The target is the SMODS and SLOG-associating 2TM effector domain-containing protein from Rhizobium.

Target sequence: MSEKWKKAEAFDITPEMPEEEIRKAAVDYAKCHSHWYEVQSRRMGELWNYITFSTIVLSAISSVVSAYNHDPEWRFIPAGLSALATFCAAYLTQFRVRDLWQIRESGRIDAEKLVAKAQLIGTAQNGAPFAEAIALRQELHDLELAQTEQFFVVPKKAKT

Starting minibinder sequence: SEKKMRKGIKAIADAVPAFDRQPAKDNPSAQKKADEIEKKIRDAQDAGEPPEAVIILIVILHFAFFFHYFFPELN

Predicted structure:
């Protein structure tokens, strides 16, 4: 549900609000985005690591059994383990797990930059906190659009 | 040689729980699950169970941890 960014859409400010309230609203809004990307990036990275390790373990066991055991009754064990390892490796590629991890980590980095920018709202000598916050909201919406486009690009490799 | 096979299986048996703990360090329930898996594998090896039984146990317990960690609502 990448299109359901409900907290991101609830950023309400008015020109009459004190500078401090505008800045706080912008910082909280940007932090909410940054945290969401951090969680998503972590989950994708953990998934990639587990499936990769599973592939290595299955392959290692298959190699050990093949090198040691000469009984014909055991020949299907290494074959089964190798097939499962191949499935694990194919899953990583087919579902773009590494690519999705990189997309969300990039989103986290970009959102952190916007958190830092939000913290500076109204600090210039002739600052315009409301206008700066509206621009920040637009930058976060642009980030969300870019993330959605990258995340939902249909893999062209699905036909192969 | 059977000695090399058992040595290789022992190395894998040590590595699986150590790996499972890395992403679970901030999750006490997952840490406990990894500890239980390590103990089960180690006990099977110490009891001298056949290599094929240890292999099956390692595979089953590793994927049981995977499901426990990534799909906790199913447990």
């Amino acid at each position: 549900m990448s299109e359901k960014w409900k907290k991101a859409e609830a950023f309400d400010i008015t020109p009459e609000m004190p500078e401090e309230e505008i800045r706080k609203a912008a910082v909280d809004y940007a932090k909410c985005h940054s945290h969401w990307y951090e969680v998503q990036s972590r989950r994708m990275g953990e998934l990639w690591n587990y499936i990769t390790f599973s592939t290595i373990v299955l392959s290692a066991i298959s190699s050990v059994v093949s090198a040691y055991n000469h009984d014909p009754e055991w020949r299907f064990i290494p074959a089964g383990l190798s097939a499962l390892a191949t499935f694990c490796a194919a899953y990583l590629t087919q579902f773009r797990v590494r690519d999705l991890w990189q997309i969300r980590e990039s989103g986290r980095i970009d959102a952190e930059k916007l958190v830092a920018k939000a913290q500076l709202i109204g600090t210039a000598q002739n600052g315009a906190p409301f206008a700066e916050a509206i621009a920040l909201r637009q930058e976060l919406h642009d980030l969300e659009l870019a993330q959605t486009e990258q995340f939902f690009v249909v893999p062209k490799k699905a036909k192969t | 040689s059977e000695k090399k096979m058992r040595k290789g299986i022992k190395a894998i048996a040590d590595a699986v729980p150590a790996f499972d703990r890395q992403p679970a360090k901030d999750n006490p329930s997952a840490q406990k699950k990894a500890d239980e898996i390590e103990k089960k594998i180690r006990d099977a090896q110490d009891a001298g169970e056949p290599p094929e039984a240890v292999i099956i146990l390692i595979v089953i317990l590793h994927f049981a941890f995977f499901f426990h960690y990534f799909f906790p609502e199913l447990n």

All structures here are predicted, and every effect on binding is a computed judgement of the modelled interface, not a measurement.

## Step 1: Asp20 to Ala

Changing the binder's Asp20 to Ala sends computed binding down. Asp20, in helix 1, hydrogen bonds through its backbone to the target's Tyr50. Alanine keeps that backbone, so the side chain probably matters too, but the variant cannot be placed reliably enough to show how. The starting sequence remains the working design.

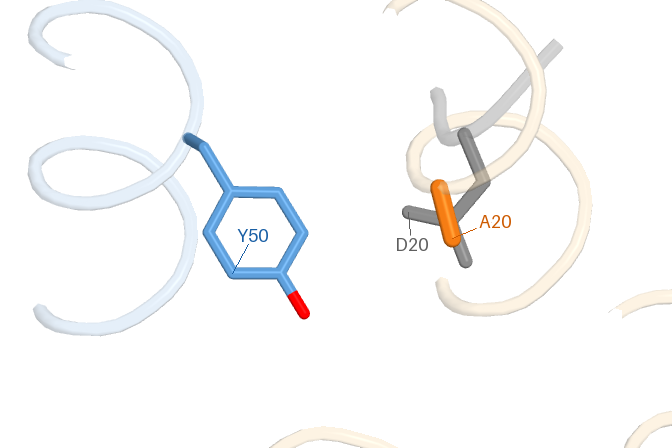
Asp20 to Ala beside the target's Tyr50, with the old side chain in gray, the new one in orange and the target in blue. Each close-up shows one of several predicted models, with close polar atoms joined by dashes; the discussion ignores those that don't recur across predictions.

## Step 2: Asp20 to Tyr, Phe70 to Val

Pairing Asp20 to Tyr with Phe70 to Val has a negative predicted effect. Phe70, in helix 3, lies against the target's Glu46, Leu47 and Tyr50, a patch that valine may be too short to cover. The modelled complex is uncertain, and neither change can be blamed alone.

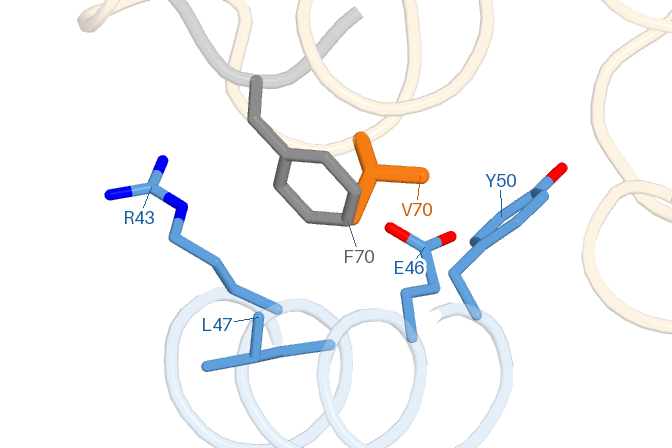
Phe70 to Val, with the target's Arg43, Glu46, Leu47 and Tyr50.

## Step 3: Glu52 to Met, His62 to Trp

With Glu52 to Met and His62 to Trp, both in helix 3, computed binding goes down sharply. Glu52 rests on the target's Trp74, while His62 fits against the target's Tyr50, Phe53 and Ser54 and hydrogen bonds to that serine. Tryptophan may be too bulky there, though two changes and no dependable structure leave the cause open.

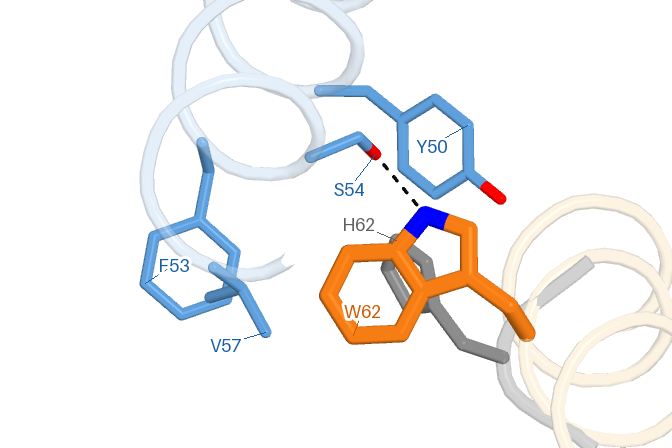
His62 to Trp among the target's Tyr50, Phe53, Ser54 and Val57.

## Step 4: Val59 to Ile

Val59 to Ile leaves computed binding about the same. In the middle of helix 3, valine contacts the target's Leu58. Isoleucine keeps that contact and also reaches the target's Ile61, but the extra hydrophobic contact brings no clear benefit. The working design keeps valine.

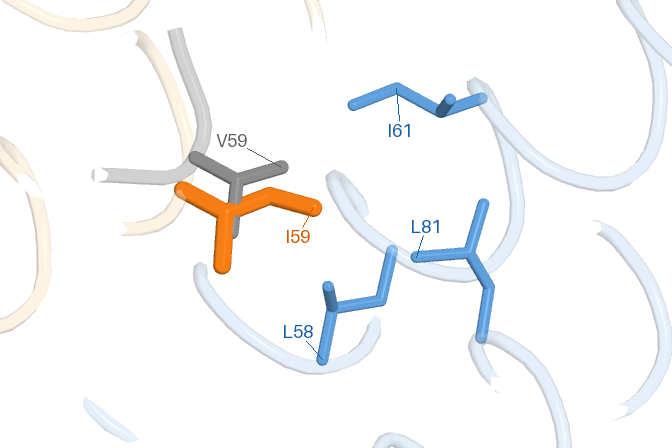
Val59 to Ile near the target's Leu58, Ile61 and Leu81.

## Step 5: Phe19 to Tyr

The predicted effect of Phe19 to Tyr is negative. This helix 1 ring sits against the target's Asn49, Tyr50 and Phe53. Tyrosine adds a hydroxyl, which may be costly to fit into a largely aromatic patch, although the variant's position on the target is uncertain.

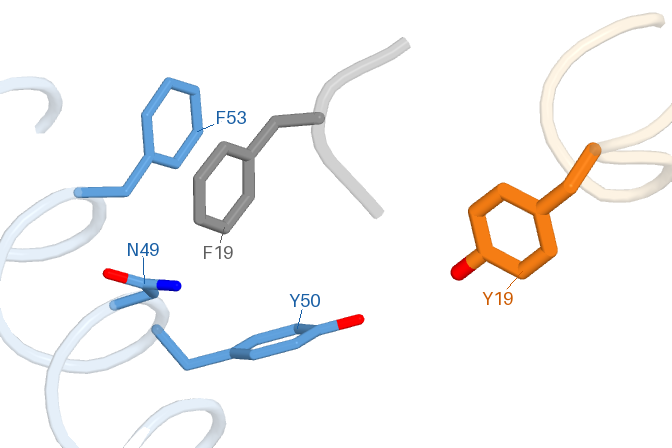
Phe19 to Tyr, overlaid on the earlier design's pose, with the target's Asn49, Tyr50 and Phe53.

## Step 6: Glu52 to Gln

When Glu52 changes to Gln, computed binding goes down. Glutamine keeps roughly the same shape but removes the negative charge beside the target's Trp74. No trustworthy arrangement of the two proteins emerges, so contacts cannot explain the drop.

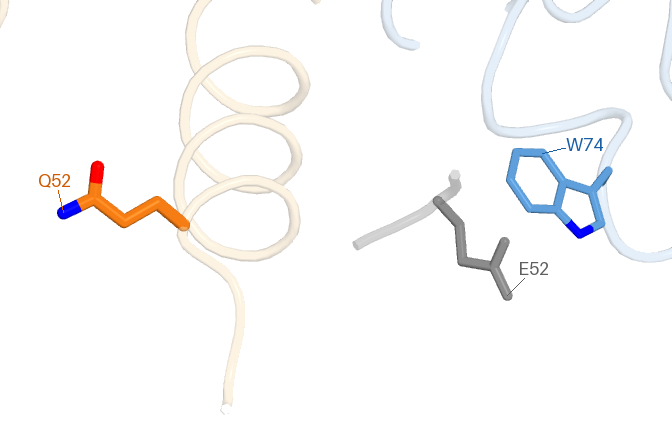
Glu52 to Gln, overlaid on the earlier design's pose, beside the target's Trp74.

## Step 7: Asp20 to His

Changing Asp20 to His sends computed binding up. Where aspartate offers only a backbone hydrogen bond to the target's Tyr50, histidine both hydrogen bonds to it and lies against it. A compact ring with polar atoms plausibly suits a tyrosine, which is itself both aromatic and polar. The gain comes even as Met5 loses the target's Val65 and Pro23 loses the target's Glu46. His20 joins the working design.

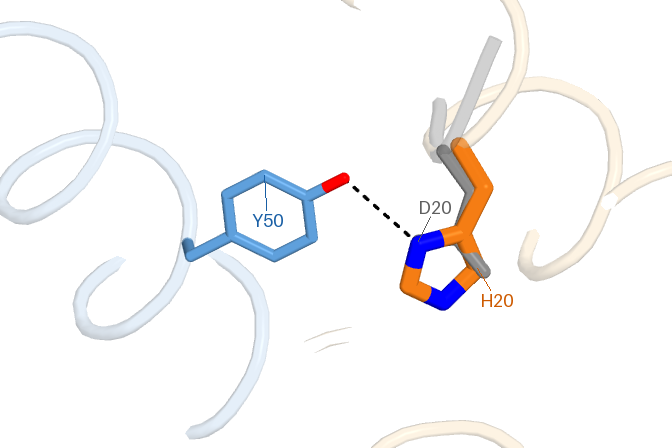
Asp20 to His next to the target's Tyr50.

## Step 8: Ile12 to Leu

Ile12 to Leu has a negative predicted effect. From helix 1, isoleucine covers the target's Ala60 and Ile61, whereas leucine holds only Ile61. Met5, His20 and Phe63 also lose packing against the target's Val64, Tyr50 and Ser54, respectively. The two side chains are the same size, so shape is the likely issue.

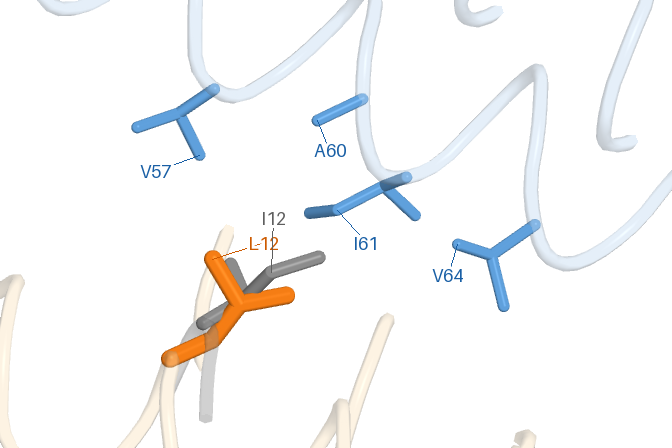
Ile12 to Leu, facing the target's Val57, Ala60, Ile61 and Val64.

## Step 9: Ile12 to Met

With Ile12 to Met, computed binding goes down. Methionine keeps the target's Ile61 but trades Ala60 for Val57. Elsewhere Glu52 gains the target's Ile77, while Val16, Phe63 and Phe65 lose the target's Val57, Ser54 and Tyr50, respectively. Isoleucine, which branches close to the backbone, seems to seat the helix better than either alternative, and it stays.

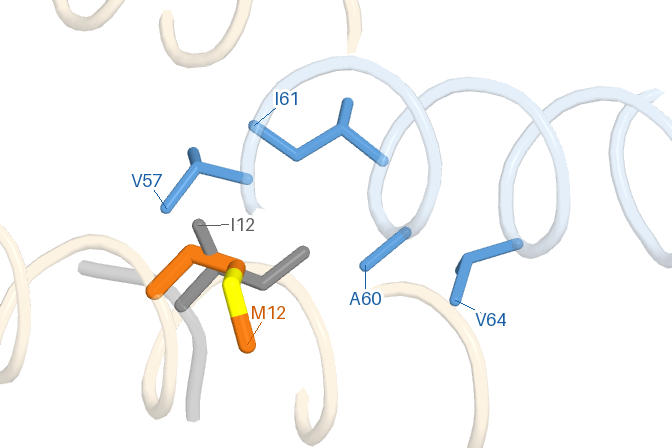
Ile12 to Met, with the target's Val57, Ala60, Ile61 and Val64.

## Step 10: His62 to Glu

For His62 to Glu, the predicted effect is negative. Glutamate hydrogen bonds to the target's Tyr50 through both side chain and backbone, but gives up histidine's bond to Ser54 and its packing against Tyr50 and Phe53. The binder's Val16, Val59 and Phe63 lose contacts too. New hydrogen bonds apparently cannot make up for a well-fitted ring.

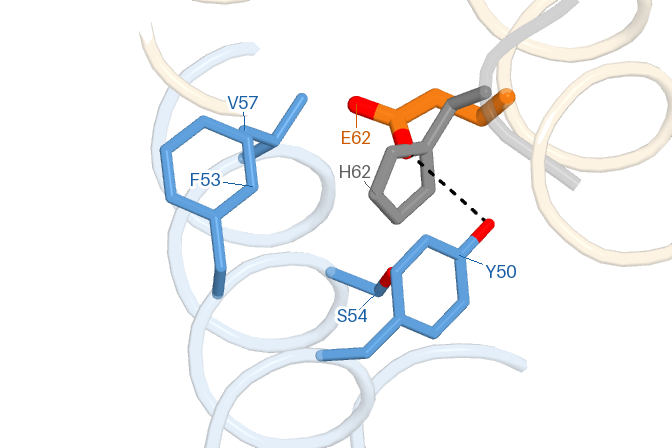
His62 to Glu among the target's Tyr50, Phe53, Ser54 and Val57.

## Step 11: Ile9 to Gln, Phe65 to Tyr

Together, Ile9 to Gln and Phe65 to Tyr bring computed binding down. Ile9 only grazes the target's Val64, and glutamine finds no lasting partner. Phe65 rests on the target's Tyr50, which tyrosine hardly reaches. Other contacts shift, with Ile12 and Val16 losing the target's Ala60 and Val57. Both changes add polarity to a mostly hydrophobic face, and either could be responsible.

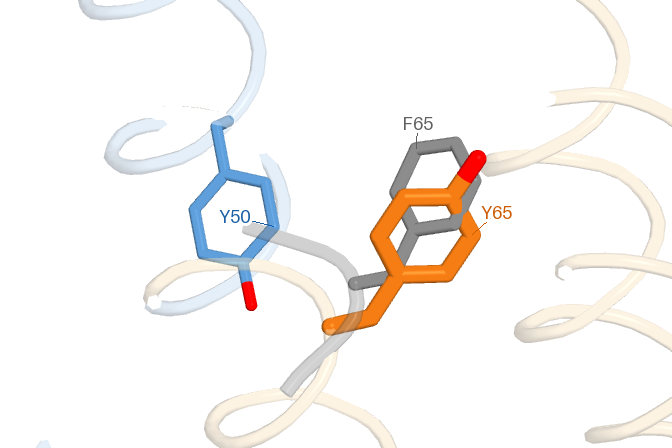
Phe65 to Tyr beside the target's Tyr50.

## Step 12: Glu52 to Tyr

Glu52 to Tyr has a strongly negative predicted effect. An aromatic ring might look like a natural partner for the target's Trp74, which glutamate contacts, yet the variant has no reliable placement. The ring may be too bulky or rigid for this end of helix 3.

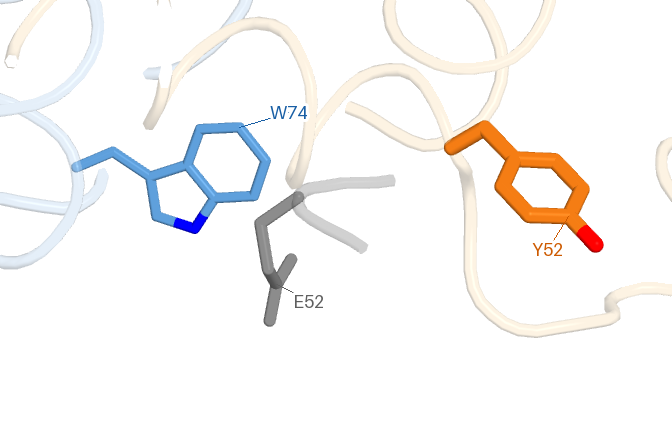
Glu52 to Tyr, overlaid on the earlier design's pose, with the target's Trp74.

## Step 13: Ser1 to Ile

Changing Ser1 to Ile takes computed binding down. Serine sits in the loop at the binder's N-terminus and only brushes the target's Tyr68. So marginal a contact does not explain the result, and the variant's modelled complex is too uncertain to help.

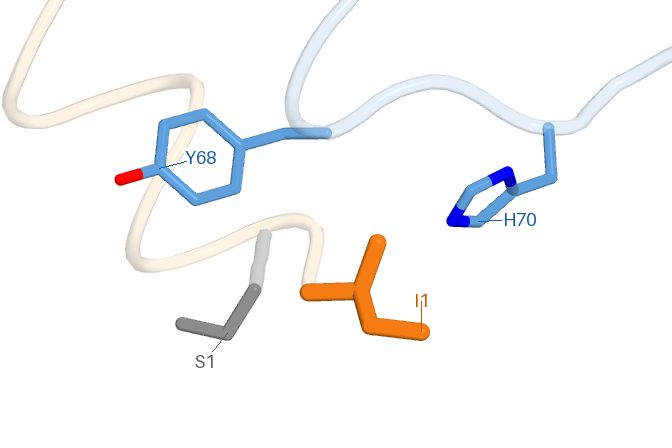
Ser1 to Ile near the target's Tyr68 and His70.

## Step 14: Lys4 to Arg, Phe19 to Tyr

The predicted effect of Lys4 to Arg with Phe19 to Tyr is negative. Arginine leans on the target's Tyr68 just as lysine does. Tyr19 keeps phenylalanine's contacts and adds a hydrogen bond to the backbone of the target's Tyr50, but Met5 loses the target's Asn69 and Phe65 loses Tyr50. Step 5 makes the tyrosine a plausible cause, while arginine's share is unknown.

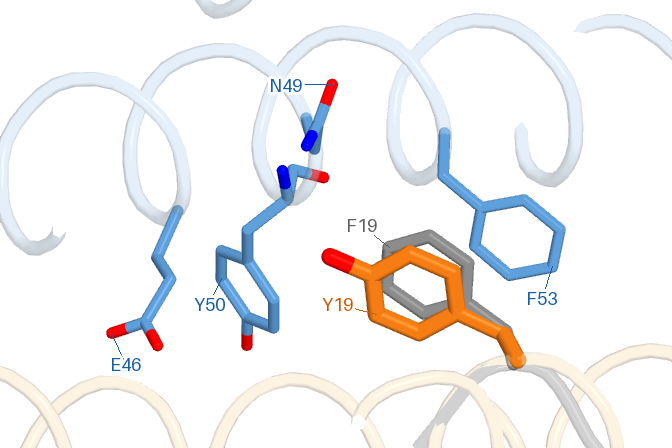
Phe19 to Tyr, with the target's Glu46, Asn49, Tyr50 and Phe53.

## Step 15: Phe19 to Glu

With Phe19 to Glu, computed binding goes down steeply. The ring that meets the target's Asn49, Tyr50 and Phe53 gives way to a smaller, charged group, and the binder no longer settles convincingly. Taken with the tyrosine variants, this suggests that the patch prefers a wholly nonpolar ring.

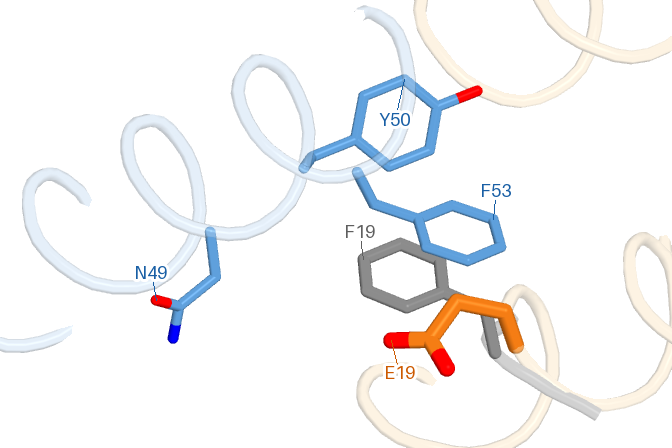
Phe19 to Glu, facing the target's Asn49, Tyr50 and Phe53.

## Step 16: Ile55 to Ala

Ile55 to Ala sends computed binding up by a large margin. In helix 3, isoleucine presses on the target's Ile61, while alanine only skims Ile61 and Val65. Around it, Met5, Ile9 and Glu52 gain contacts with the target's Val65, Val64 and Asn69, respectively, though His20 loses its packing against the target's Tyr50. A reasonable inference is that isoleucine acts as a wedge, and trimming it lets this end of the binder sit closer. The working design now carries His20 and Ala55.

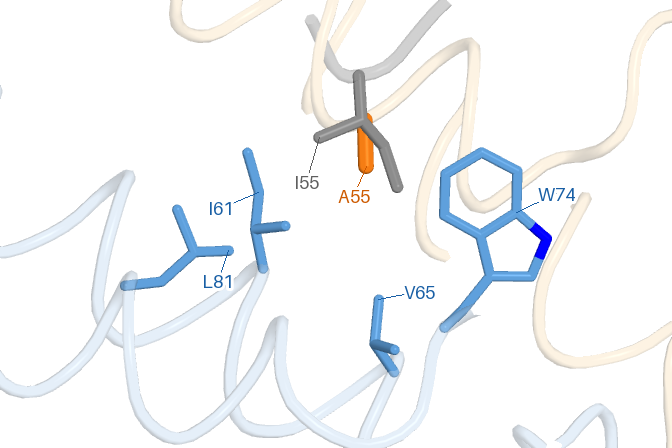
Ile55 to Ala among the target's Ile61, Val65, Trp74 and Leu81.

## Step 17: Phe63 to Tyr, Phe70 to Arg

Combining Phe63 to Tyr with Phe70 to Arg has a negative predicted effect. Phe63 lies against the target's Ser54 and Leu58, where tyrosine makes only glancing contact. Arg70 forms a salt bridge with the target's Glu46 but gives up phenylalanine's packing against Glu46, Leu47 and Tyr50. Lost hydrophobic contact may outweigh both the bridge and His20's renewed packing against Tyr50, though the two changes cannot be separated.

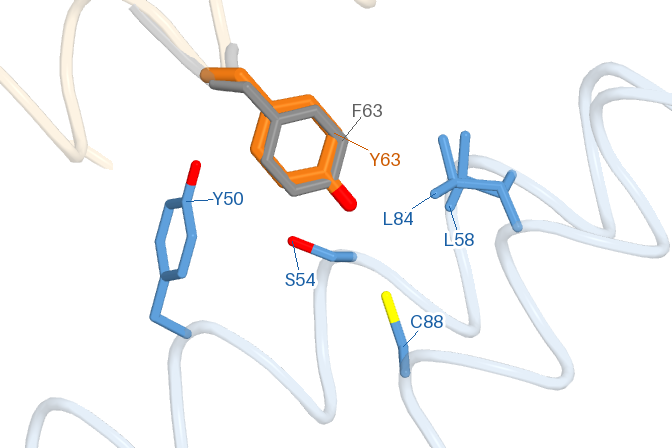
Phe63 to Tyr, with the target's Tyr50, Ser54, Leu58, Leu84 and Cys88.

## Step 18: Pro23 to Met, Glu52 to Gln

Combining Pro23 to Met with Glu52 to Gln has a positive predicted effect. Proline, in helix 1, scarcely reaches the target's Glu46, whereas the longer methionine lies against both Glu46 and Tyr50. Gln52 keeps the target's Trp74, adds Ile77 and turns a packing contact with Asn69 into a hydrogen bond. His20 gains a hydrogen bond to the target's Tyr50, while the binder's Ile58 and Phe63 lose the target's Ile61 and Ser54.

Glu52 to Gln alone lowers computed binding in step 6, so either methionine supplies the gain or glutamine behaves differently in its new surroundings. Both changes enter the working design.

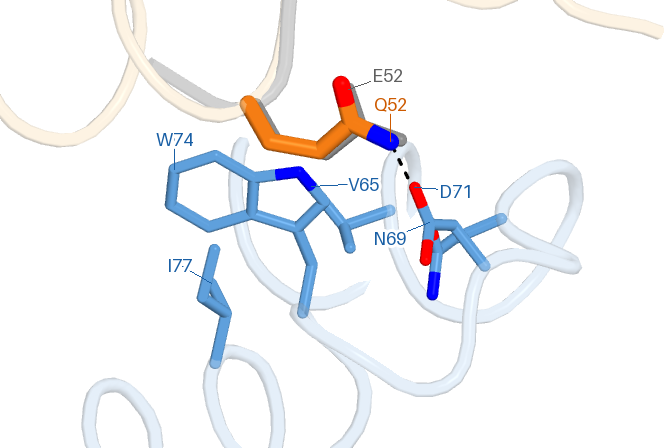
Glu52 to Gln among the target's Val65, Asn69, Asp71, Trp74 and Ile77.

## What this target wants from a binder

The best design of the series carries Asp20 to His, Pro23 to Met, Glu52 to Gln and Ile55 to Ala. Its computed binding is far above that of the start, and its interface is predicted with confidence.

Final sequence: SEKKMRKGIKAIADAVPAFHRQMAKDNPSAQKKADEIEKKIRDAQDAGEPPQAVAILIVILHFAFFFHYFFPELN

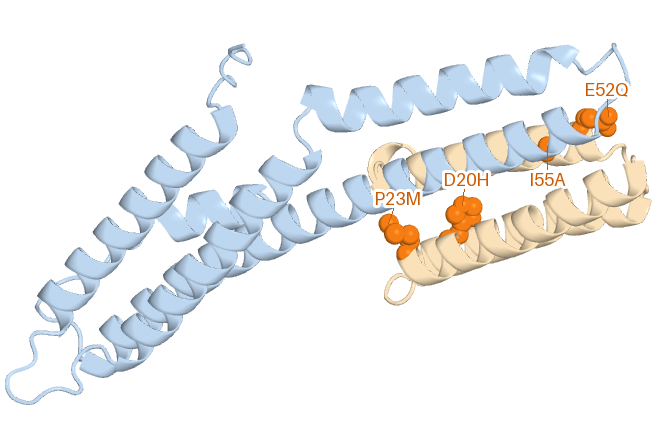
The whole final complex, with the target in pale blue, the binder in pale orange and side chains that differ from the start as orange spheres.

The predictions favor a binder that surrounds the target's Tyr50 and its neighbors with rings: phenylalanine at binder positions 19, 65, 66 and 70, and histidine at 20 and 62, where one residue can both pack and hydrogen bond. The binder's Met23 and Tyr69 cover the target's Glu46 at the edge of this cluster.

Along the target's hydrophobic stretch from Val57 to Val65, they favor fit over bulk. The binder's Met5, Ile9, Ile12, Val16, Val59 and Phe63 supply the nonpolar surface, with isoleucine preferred at 12 and a small alanine at 55. Beside the target's Trp74, binder position 52 takes glutamate or, in the final combination, glutamine.

The predictions argue against a hydroxyl or negative charge at binder position 19, glutamate at 62, tyrosine at 52 and alanine at 20. They also suggest caution about accepting a new hydrogen bond or salt bridge when it costs aromatic packing.